# Antibody variants against a Fic protein

The target is the Fido domain of the protein adenylyltransferase Fic from *Nematostella vectensis*.

Target sequence: ITIDDIIEIHRRVLGHAHPLEAGRYRSTQVFVSDHVPPAPEDLEKQMNAFNDWLLSKDPEILHPIEFAALSHYKLVYIHPFTDGNGRTARLLMNAILMRAGFPPVIIRFQDRHDYYEYLNQANHGDIRPFIRFVAR

Starting antibody Fv, numbered sequentially along each chain: VH: QVQLVQSGAEVKKPGSSVKVSCKASGGTFSKYPIHWVRQAPGQGLEWMGEIQVKLDMIDYNQRFKGRVTITADESTSTAYMELSSLRSEDTAVYYCARMNLYRSEKASTIWGQGTLVTVSS VL: DIVMTQTPLSLSVTPGQPASISCRSSQSLVNKHGVNALHWYLQKPGQSPQLLIYEASNRASGVPDRFSGSGSGTDFTLKISRVEAEDVGVYYCMQALELPLTFGQGTKLEIK

Predicted complex (target, then binder):
């Protein structure tokens, strides 16, 4: 799993609806609730560091469920795209789970409040509820 | 403090499309779901769909799937609902509503003023 | 889809008298946290709907205490202890347990 895979996933998520934005980093500063993602000029550096992290994984040290959850969280934290960050992150997470032999995570309507809250707790320093949510 | 302001009334011909805007002011636009609800003249409320910008999730009432497209522009704090292939039965007031029904905060629901869409030959 | 049934559909009340509106769902509205995902709205004449009661029994901010909600599972009641002229409009229950979100047919409250 590399940054090119993430960009390709995003291209498929947005390609028909927003062809000019598909696969391209945002050029504007955004605010996601009380989170301020990196400035546009820092996005390439942040995404390259994320790519280095993706390539450094060791399955004996980081369980695939944890790797999938962290990959999802790191992507939405950076928020590199104008739109489609959540869908791209969910597809990325499920690709990692399925390659490791686990079933994909489906976030149903009743799960959305927990999903929202666990991502918010991760923004405040505690990723463990989100990891447990993915492990369910 | 939080207000939802919708675009003005529209008169449309059958077979055309309409796009209704819903601009939020005050508070965090992306944090809560924006729902679309319509009300035909003299009738009750009908849920059409929702968008949750923070989670990048969009859902449609199956009854409208294929004709309804819900989008948002976070930079302008504006949600949109587009209804295609209009029929006379689509004549209604279309509302957007921000619904915070989550237990972590005191519940609140804020509705736009409504947009009358009239579909006639 | 969860069907929401309100009774009565119309109610005419003398000012100062109580009013009671029933809402029944086709299946239990208790979610995985033990909470009833049932909400009440009022649509005053010419206005957009506004939230009155959330999660069956909690008053929304700014709602007078003459409004109360009760019930659980499939049977819910909205009560107004003393109806005032400003209470006229159409009352809707709505379930938010599962998609699509669905409303009752509405109960029109009028003053005699």
């Amino acid at each position: 799993i590399t940054i090119d895979d993430i960009i390709e996933i995003h291209r498929r998520v947005l390609g028909h609806a927003h062809p000019l934005e598909a696969g391209r980093y945002r050029s504007t500063q955004v605010f996601v609730s009380d989170h301020v993602p990196p400035a546009p000029e820092d996005l390439e550096k942040q995404m390259n560091a994320f790519n280095d992290w993706l390539l450094s994984k060791d399955p004996e040290i980081l369980h695939p469920i944890e790797f999938a959850a962290l990959s999802h969280y790191k992507l939405v934290y950076i928020h590199p795209f104008t739109d489609g960050n959540g869908r791209t992150a969910r597809l990325l997470m499920n690709a990692i789970l399925m390659r490791a032999g686990f079933p994909p995570v489906i976030i149903r309507f009743q799960d959305r409040h927990d999903y929202y809250e666990y991502l918010n707790q991760a923004n405040h320093g505690d990723i463990r509820p989100f990891i447990r949510f993915v492990a369910r | 403090q939080v207000q939802l302001v919708q675009s003005g009334a529209e008169v449309k011909k059958p077979g055309s499309s309409v796009k209704v805007s819903c601009k939020a002011s005050g508070g965090t636009f992306s944090k809560y779901p924006i729902h679309w609800v319509r009300q035909a003249p003299g009738q009750g409320l009908e849920w059409m769909g929702e968008i949750q910008v923070k989670l990048d999730m969009i859902d449609y009432n199956q009854r409208f799937k294929g004709r309804v497209t819900i989008t948002a522009d976070e930079s302008t704090s504006t949600a949109y609902m587009e209804l295609s292939s209009l029929r006379s039965e689509d004549t209604a007031v279309y509302y957007c509503a921000r619904m915070n029904l989550y237990r972590s905060e005191k519940a609140s629901t804020i509705w736009g003023q409504g947009t009358l869409v009239t579909v006639s030959s | 889809d969860i069907v929401m049934t309100q009774t009565p559909l119309s109610l005419s009340v003398t000012p100062g008298q109580p009013a009671s509106i029933s809402c029944r769902s086709s299946q239990s509205l208790v979610n995985k946290h033990g909470v009833n995902a049932l909400h009440w709205y009022l649509q005053k004449p010419g206005q957009s709907p506004q939230l009155l009661i959330y999660e069956a029994s909690n008053r929304a901010s700014g709602v007078p205490d003459r409004f109360s909600g009760s019930g659980s599972g499939t049977d819910f009641t909205l009560k107004i202890s003393r109806v005032e002229a400003e209470d006229v409009g159409v009352y809707y229950c709505m379930q938010a347990l599962e998609l699509p979100l669905t409303f009752g047919q509405g109960t029109k409250l009028e003053i005699k």

All structures and effects on binding here are computed, so treat them as plausible estimates rather than measurements.

## Heavy-chain Asp56Gln and Tyr102Leu, light-chain Leu99Trp

Heavy-chain Asp56 starts out hydrogen-bonded to the backbone of target Gly86 and Arg87, and salt-bridged to Arg87. Heavy-chain Tyr102 touches target His113, and light-chain Leu99 touches target Phe109. The design ranks far worse than the start, with no reliable pose. Losing the aspartate's charge is a plausible cause, though no substitution is isolated.

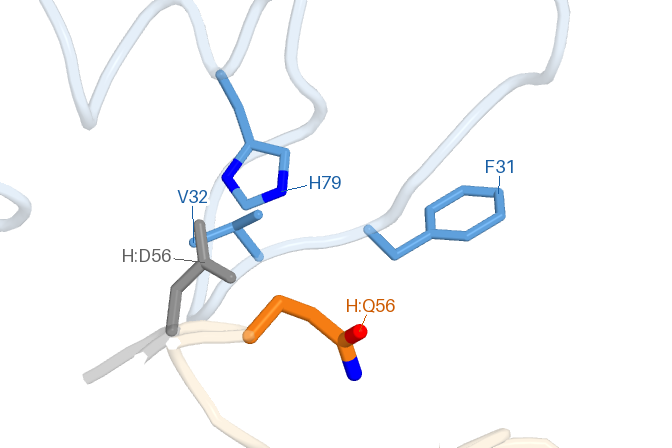
Heavy-chain Asp56Gln, with the old side chain (gray) overlaid on the new pose (new side chain orange) near target Phe31, Val32 and His79 (blue). Throughout, dashed lines are the polar contacts of just the one model drawn; the discussion ignores those that don't recur across predictions.

## Heavy-chain Val53Arg and Tyr102Arg, light-chain Lys32Asn

Heavy-chain Val53 has no stable contact, Tyr102 rests on target His113, and light-chain Lys32 pairs with target Asp111 and Asp114. The substitutions are predicted to be helpful and are carried forward. Heavy-chain Arg53 gains a salt bridge to target Asp83, Arg102 keeps the histidine contact, and light-chain Asn32 hydrogen-bonds to target Gln110 and Asp111. Either new polar attachment could explain the gain.

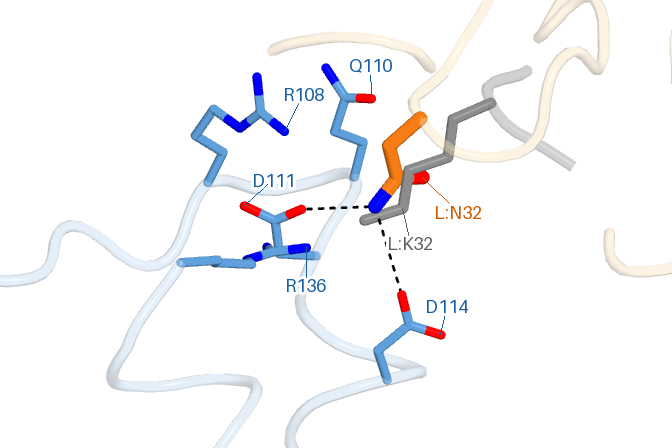
Light-chain Lys32Asn beside target Gln110, Asp111 and Asp114.

## Heavy-chain Arg53His and Leu55Asp, light-chain Asn32Leu

Both new polar attachments are replaced, along with heavy-chain Leu55, which lies against target Tyr115 and Tyr116. This ranks far worse than the best design so far. No dependable pose emerges, but burying a carboxylate against aromatic rings while removing polar bonds is probably costly.

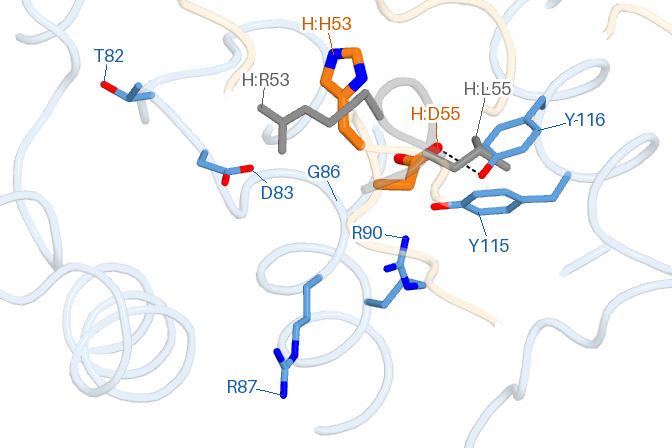
Heavy-chain Leu55Asp and Arg53His with target Asp83, Arg90, Tyr115 and Tyr116.

## Heavy-chain Leu55Gly and Lys106Glu

Besides touching the two tyrosines, heavy-chain Leu55 bonds through its backbone to target Arg90; heavy-chain Lys106 has no lasting contact. The pair is predicted to be harmless, but is not kept. Glycine preserves the backbone bond, and new bonds from heavy-chain Gln52 and Lys54 to target Tyr116 may offset the lost packing and a lost bridge to target Asp83.

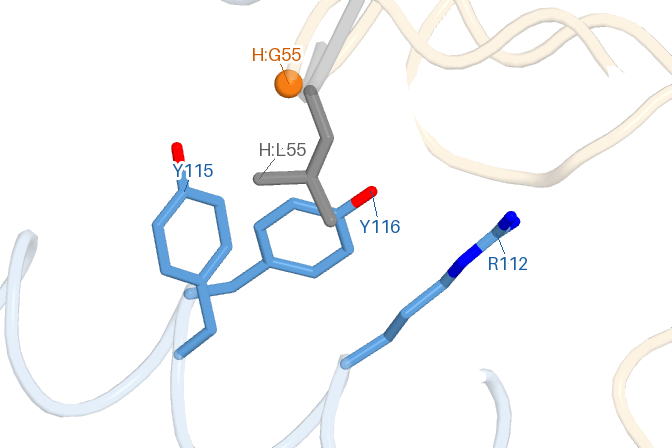
Heavy-chain Leu55Gly near target Arg112, Tyr115 and Tyr116.

## Heavy-chain Arg53Leu, Met57Phe and Leu101Phe

In the heavy chain, Arg53 pairs with target Asp83, Met57 sits among target Arg90, Ile107, Arg112 and Tyr115, and Leu101 has no regular partner. The ranking hardly moves, and nothing is retained. The salt bridge disappears, while Phe57 keeps methionine's neighbors, suggesting room for either large hydrophobic side chain.

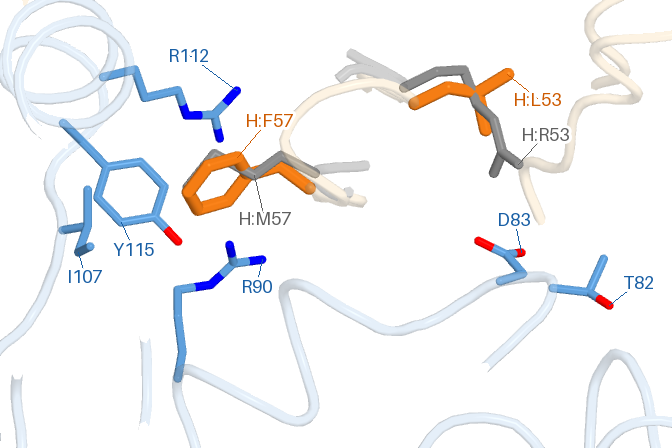
Heavy-chain Met57Phe and Arg53Leu with target Asp83, Arg90, Ile107 and Tyr115.

## Heavy-chain Arg53Ala, light-chain His33Arg and Leu99Phe

Heavy-chain Arg53 bridges to target Asp83, light-chain His33 hydrogen-bonds to target Asp114, and light-chain Leu99 meets target Phe109. Replacing them is predicted to be very harmful, and the pose is uncertain. Since the previous design tolerates losing that bridge, the bulkier light-chain residues are the likelier cause.

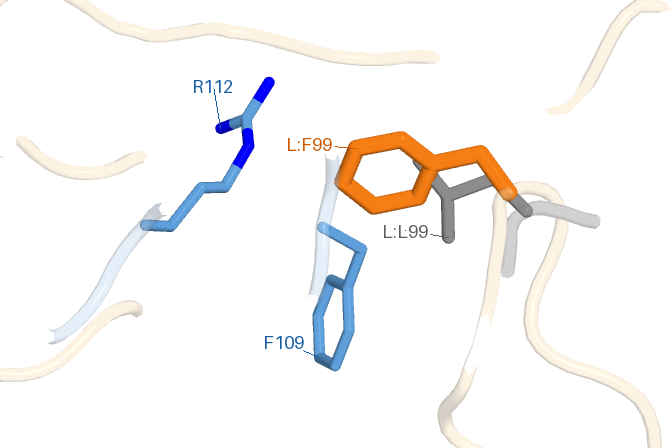
Light-chain Leu99Phe beside target Phe109 and Arg112.

## Heavy-chain Arg53Leu and Met57Phe

These substitutions again alter the partners of target Asp83 and the patch around target Ile107, now leaving heavy-chain Leu101 alone. The design ranks level with the best design so far, which stands. Phenylalanine again fills the patch, and new hydrogen bonds to target His113 and Tyr116 may compensate for the missing bridge.

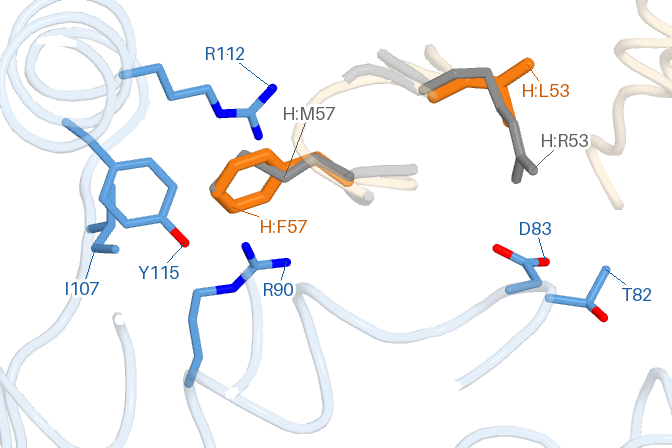
Heavy-chain Met57Phe and Arg53Leu near target Asp83, Ile107, Arg112 and Tyr115.

## Heavy-chain Met57Phe, light-chain Val35Ile and Ala96Asn

Heavy-chain Met57 occupies that same patch, light-chain Val35 has no stable contact, and light-chain Ala96 grazes target Phe109. The substitutions are predicted to be harmless and are not adopted. Contacts at all three positions persist, so the aromatic ring seems to add little even with heavy-chain Arg53 present.

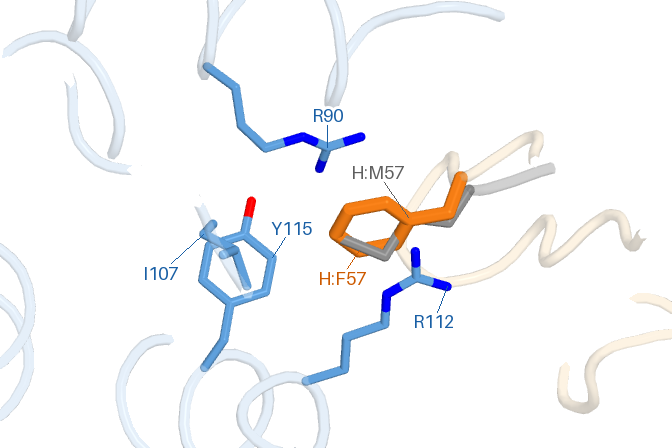
Heavy-chain Met57Phe among target Arg90, Ile107, Arg112 and Tyr115.

## Heavy-chain Arg53Lys and Glu105Asn

Heavy-chain Arg53 pairs with target Asp83, whereas heavy-chain Glu105 lacks a consistent partner. The rank is essentially unchanged, and neither substitution is kept. Lysine, also positive, maintains the bridge, and the asparagine only brushes target His113.

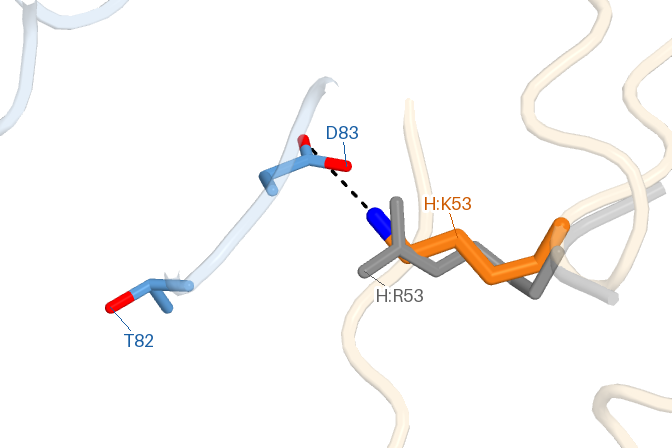
Heavy-chain Arg53Lys beside target Thr82 and Asp83.

## Heavy-chain Arg53Lys and Leu55Ile

Here the arginine facing target Asp83 changes together with the leucine on target Tyr115 and Tyr116. The design ranks about the same and is set aside. Lysine holds the bridge, and isoleucine keeps the tyrosine contacts while reaching target Arg112, consistent with conservative changes in chemistry.

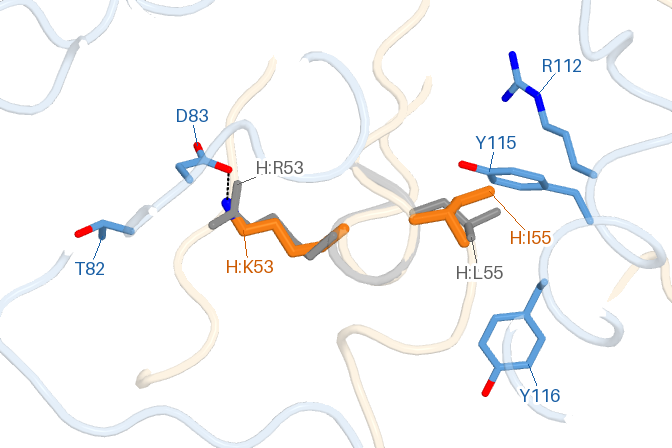
Heavy-chain Leu55Ile and Arg53Lys with target Asp83, Arg112, Tyr115 and Tyr116.

## Heavy-chain Gln52Asp and Thr109Val, light-chain Ala96Ser

Neither heavy-chain residue contacts the target steadily, and light-chain Ala96 only skims target Phe109. This design ranks better and becomes the best design so far. The new residues add no contacts, although heavy-chain Leu55 now reaches target Arg112. The contacts do not clearly explain the gain.

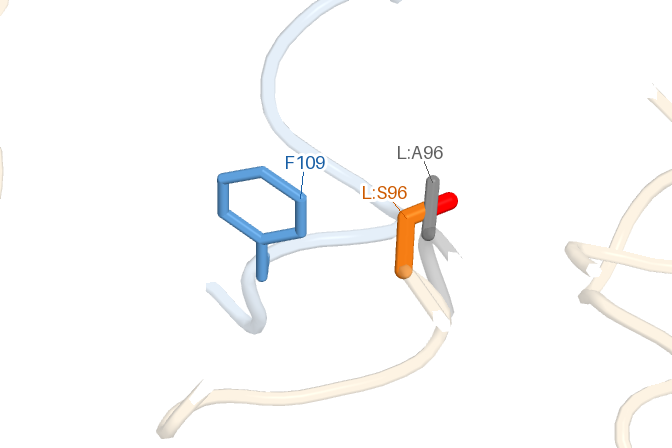
Light-chain Ala96Ser near target Phe109.

## Heavy-chain Asp56Thr, Asp59Trp and Glu105Tyr

In the heavy chain, Asp56 bonds to the backbone of target Asn85, Gly86 and Arg87, Asp59 pairs with target Arg112, and Glu105 grazes target His113. The combination is predicted to be very harmful and yields no trustworthy pose. Aspartate suits the exposed backbone NH groups at a helix's start, which may explain why both designs replacing Asp56 suffer, though each carries other substitutions.

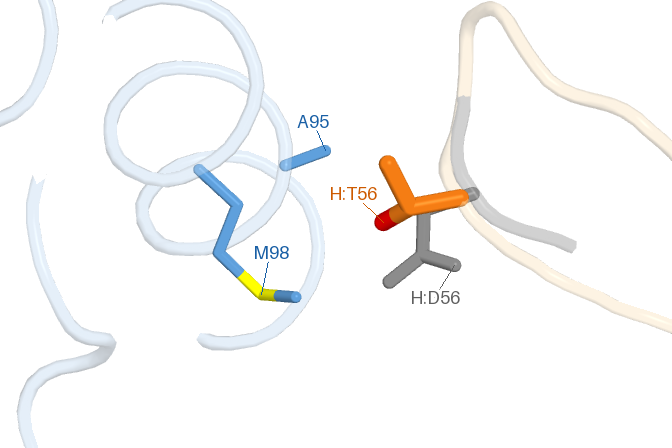
Heavy-chain Asp56Thr, with the old binder overlaid on the new pose, near target Ala95 and Met98.

## Heavy-chain Ser30Gly and Leu55Gly, light-chain Asn31Asp

Heavy-chain Ser30 has no regular partner, heavy-chain Leu55 lies against target Arg112, Tyr115 and Tyr116, and light-chain Asn31 touches target Gln110. The design ranks worse. The pose shifts, and heavy-chain Gly55 loses both the packing and the backbone bond. That glycine is tolerated earlier, so the accompanying substitutions or the changed background probably matter.

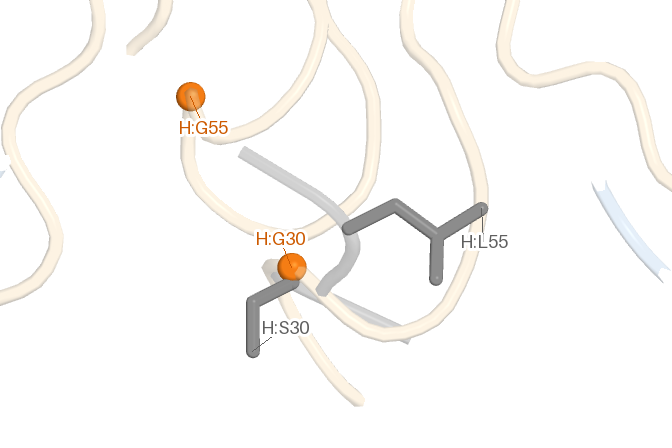
Heavy-chain Leu55Gly and Ser30Gly, with the old binder overlaid on the new pose and no target residue close enough to draw.

## Heavy-chain Lys54Leu and Arg102Leu

Heavy-chain Lys54 and Arg102 lean on target Tyr116 and His113, respectively, without forming salt bridges. The leucines are predicted to be slightly helpful, and both are carried forward. The same contacts remain, suggesting that these rings need only a nonpolar surface to rest against.

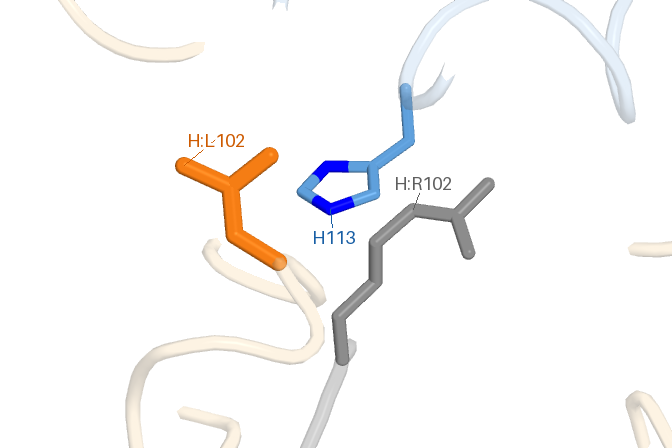
Heavy-chain Arg102Leu beside target His113, with the old binder overlaid on the new pose.

## Heavy-chain Glu50Gln, light-chain Ser96Val and Leu99Lys

Heavy-chain Glu50 forms a salt bridge with target Arg112; light-chain Leu99 presses on target Phe109, which light-chain Ser96 only brushes. The result ranks far worse. Glutamine loses the bridge, lysine scarcely reaches the ring, valine remains marginal, and light-chain Asn32 releases target Gln110. Lost charge pairing and lost hydrophobic packing may both contribute.

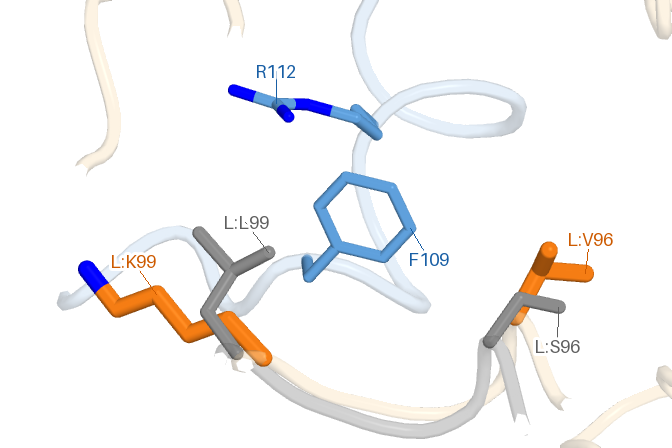
Light-chain Leu99Lys and Ser96Val near target Phe109 and Arg112.

## Heavy-chain Arg53Leu, Leu54Lys and Leu102Arg

This design replaces the arginine paired with target Asp83 and reverts the leucines on target Tyr116 and His113. It is predicted to be harmful. The bridge is lost, while both ring contacts survive and heavy-chain Arg102 adds a hydrogen bond to the histidine. Undoing the slight gain from the leucines probably contributes, since Arg53Leu is tolerated in earlier combinations.

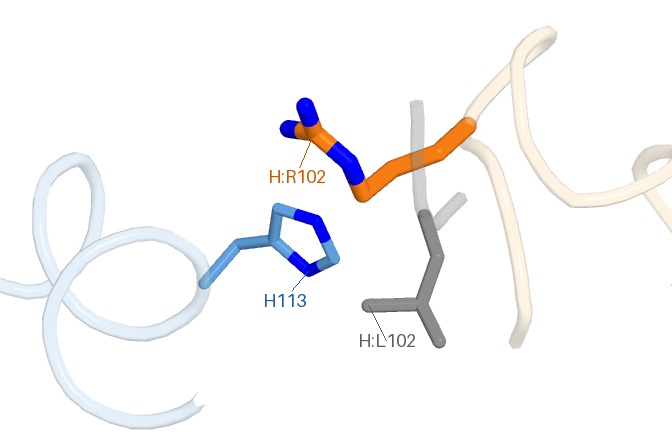
Heavy-chain Leu102Arg beside target His113.

## Heavy-chain Asp52Ile and Met57Phe, light-chain Asn32Ser

Heavy-chain Asp52 has no stable contact, heavy-chain Met57 fills the patch around target Ile107, and light-chain Asn32 bonds to target Gln110 and Asp111. The design ranks far worse. Serine loses those bonds, the pose moves, and heavy-chain Glu50 parts from target Arg112. Phenylalanine keeps its contacts and is tolerated elsewhere, which points toward the other two substitutions.

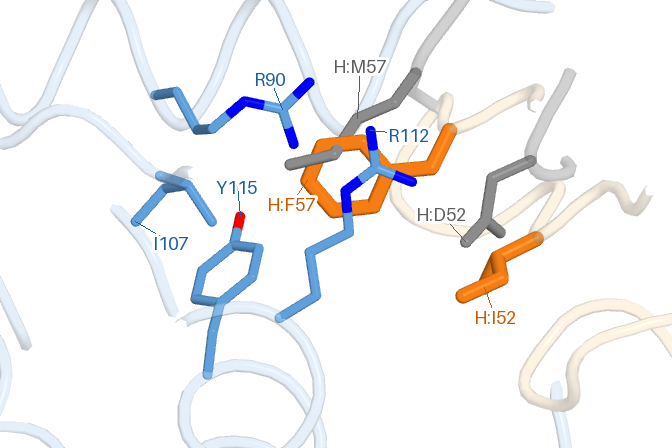
Heavy-chain Met57Phe and Asp52Ile with target Arg90, Ile107, Arg112 and Tyr115.

## What the predictions favor

The best design overall ranks far better than the start. It carries heavy-chain Gln52Asp, Val53Arg, Lys54Leu, Tyr102Leu and Thr109Val, with light-chain Lys32Asn and Ala96Ser.

Final sequence: VH: QVQLVQSGAEVKKPGSSVKVSCKASGGTFSKYPIHWVRQAPGQGLEWMGEIDRLLDMIDYNQRFKGRVTITADESTSTAYMELSSLRSEDTAVYYCARMNLLRSEKASVIWGQGTLVTVSS VL: DIVMTQTPLSLSVTPGQPASISCRSSQSLVNNHGVNALHWYLQKPGQSPQLLIYEASNRASGVPDRFSGSGSGTDFTLKISRVEAEDVGVYYCMQSLELPLTFGQGTKLEIK

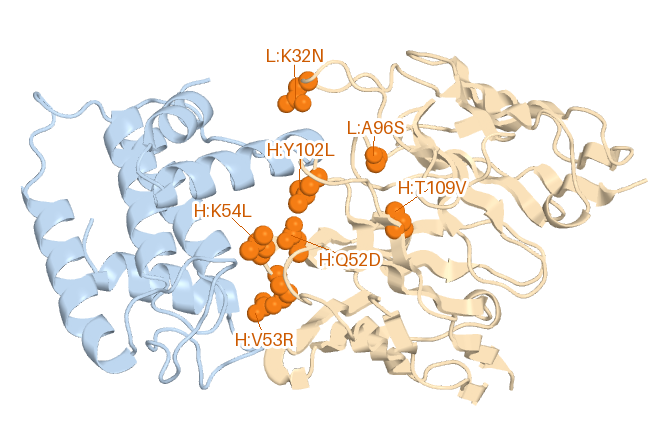
The final complex, with the target pale blue, the binder pale orange and side chains that differ from the start as orange spheres.

The predictions favor an acidic core in the second heavy-chain binding loop: Asp56 at the helix start around target Gly86 and Arg87, and Glu50 and Asp59 facing target Arg112. Around it they favor hydrophobic heavy-chain residues: leucine or isoleucine at 55, methionine or phenylalanine at 57 and, slightly, leucines at 54 and 102 together. Arginine or lysine at heavy-chain 53 reaches target Asp83, although that bridge is sometimes dispensable.

On the light chain, the favored pattern is Asn32 and His33 hydrogen-bonding to target Gln110, Asp111 and Asp114, with light-chain Leu99 and Leu101 against target Phe109.

The predictions disfavor removing the core's negative charges, placing an acid at heavy-chain 55, replacing light-chain Asn32 with leucine or serine, and making light-chain 99 aromatic or charged. Each warning comes from designs with several substitutions, so the share owed to any one position remains an inference.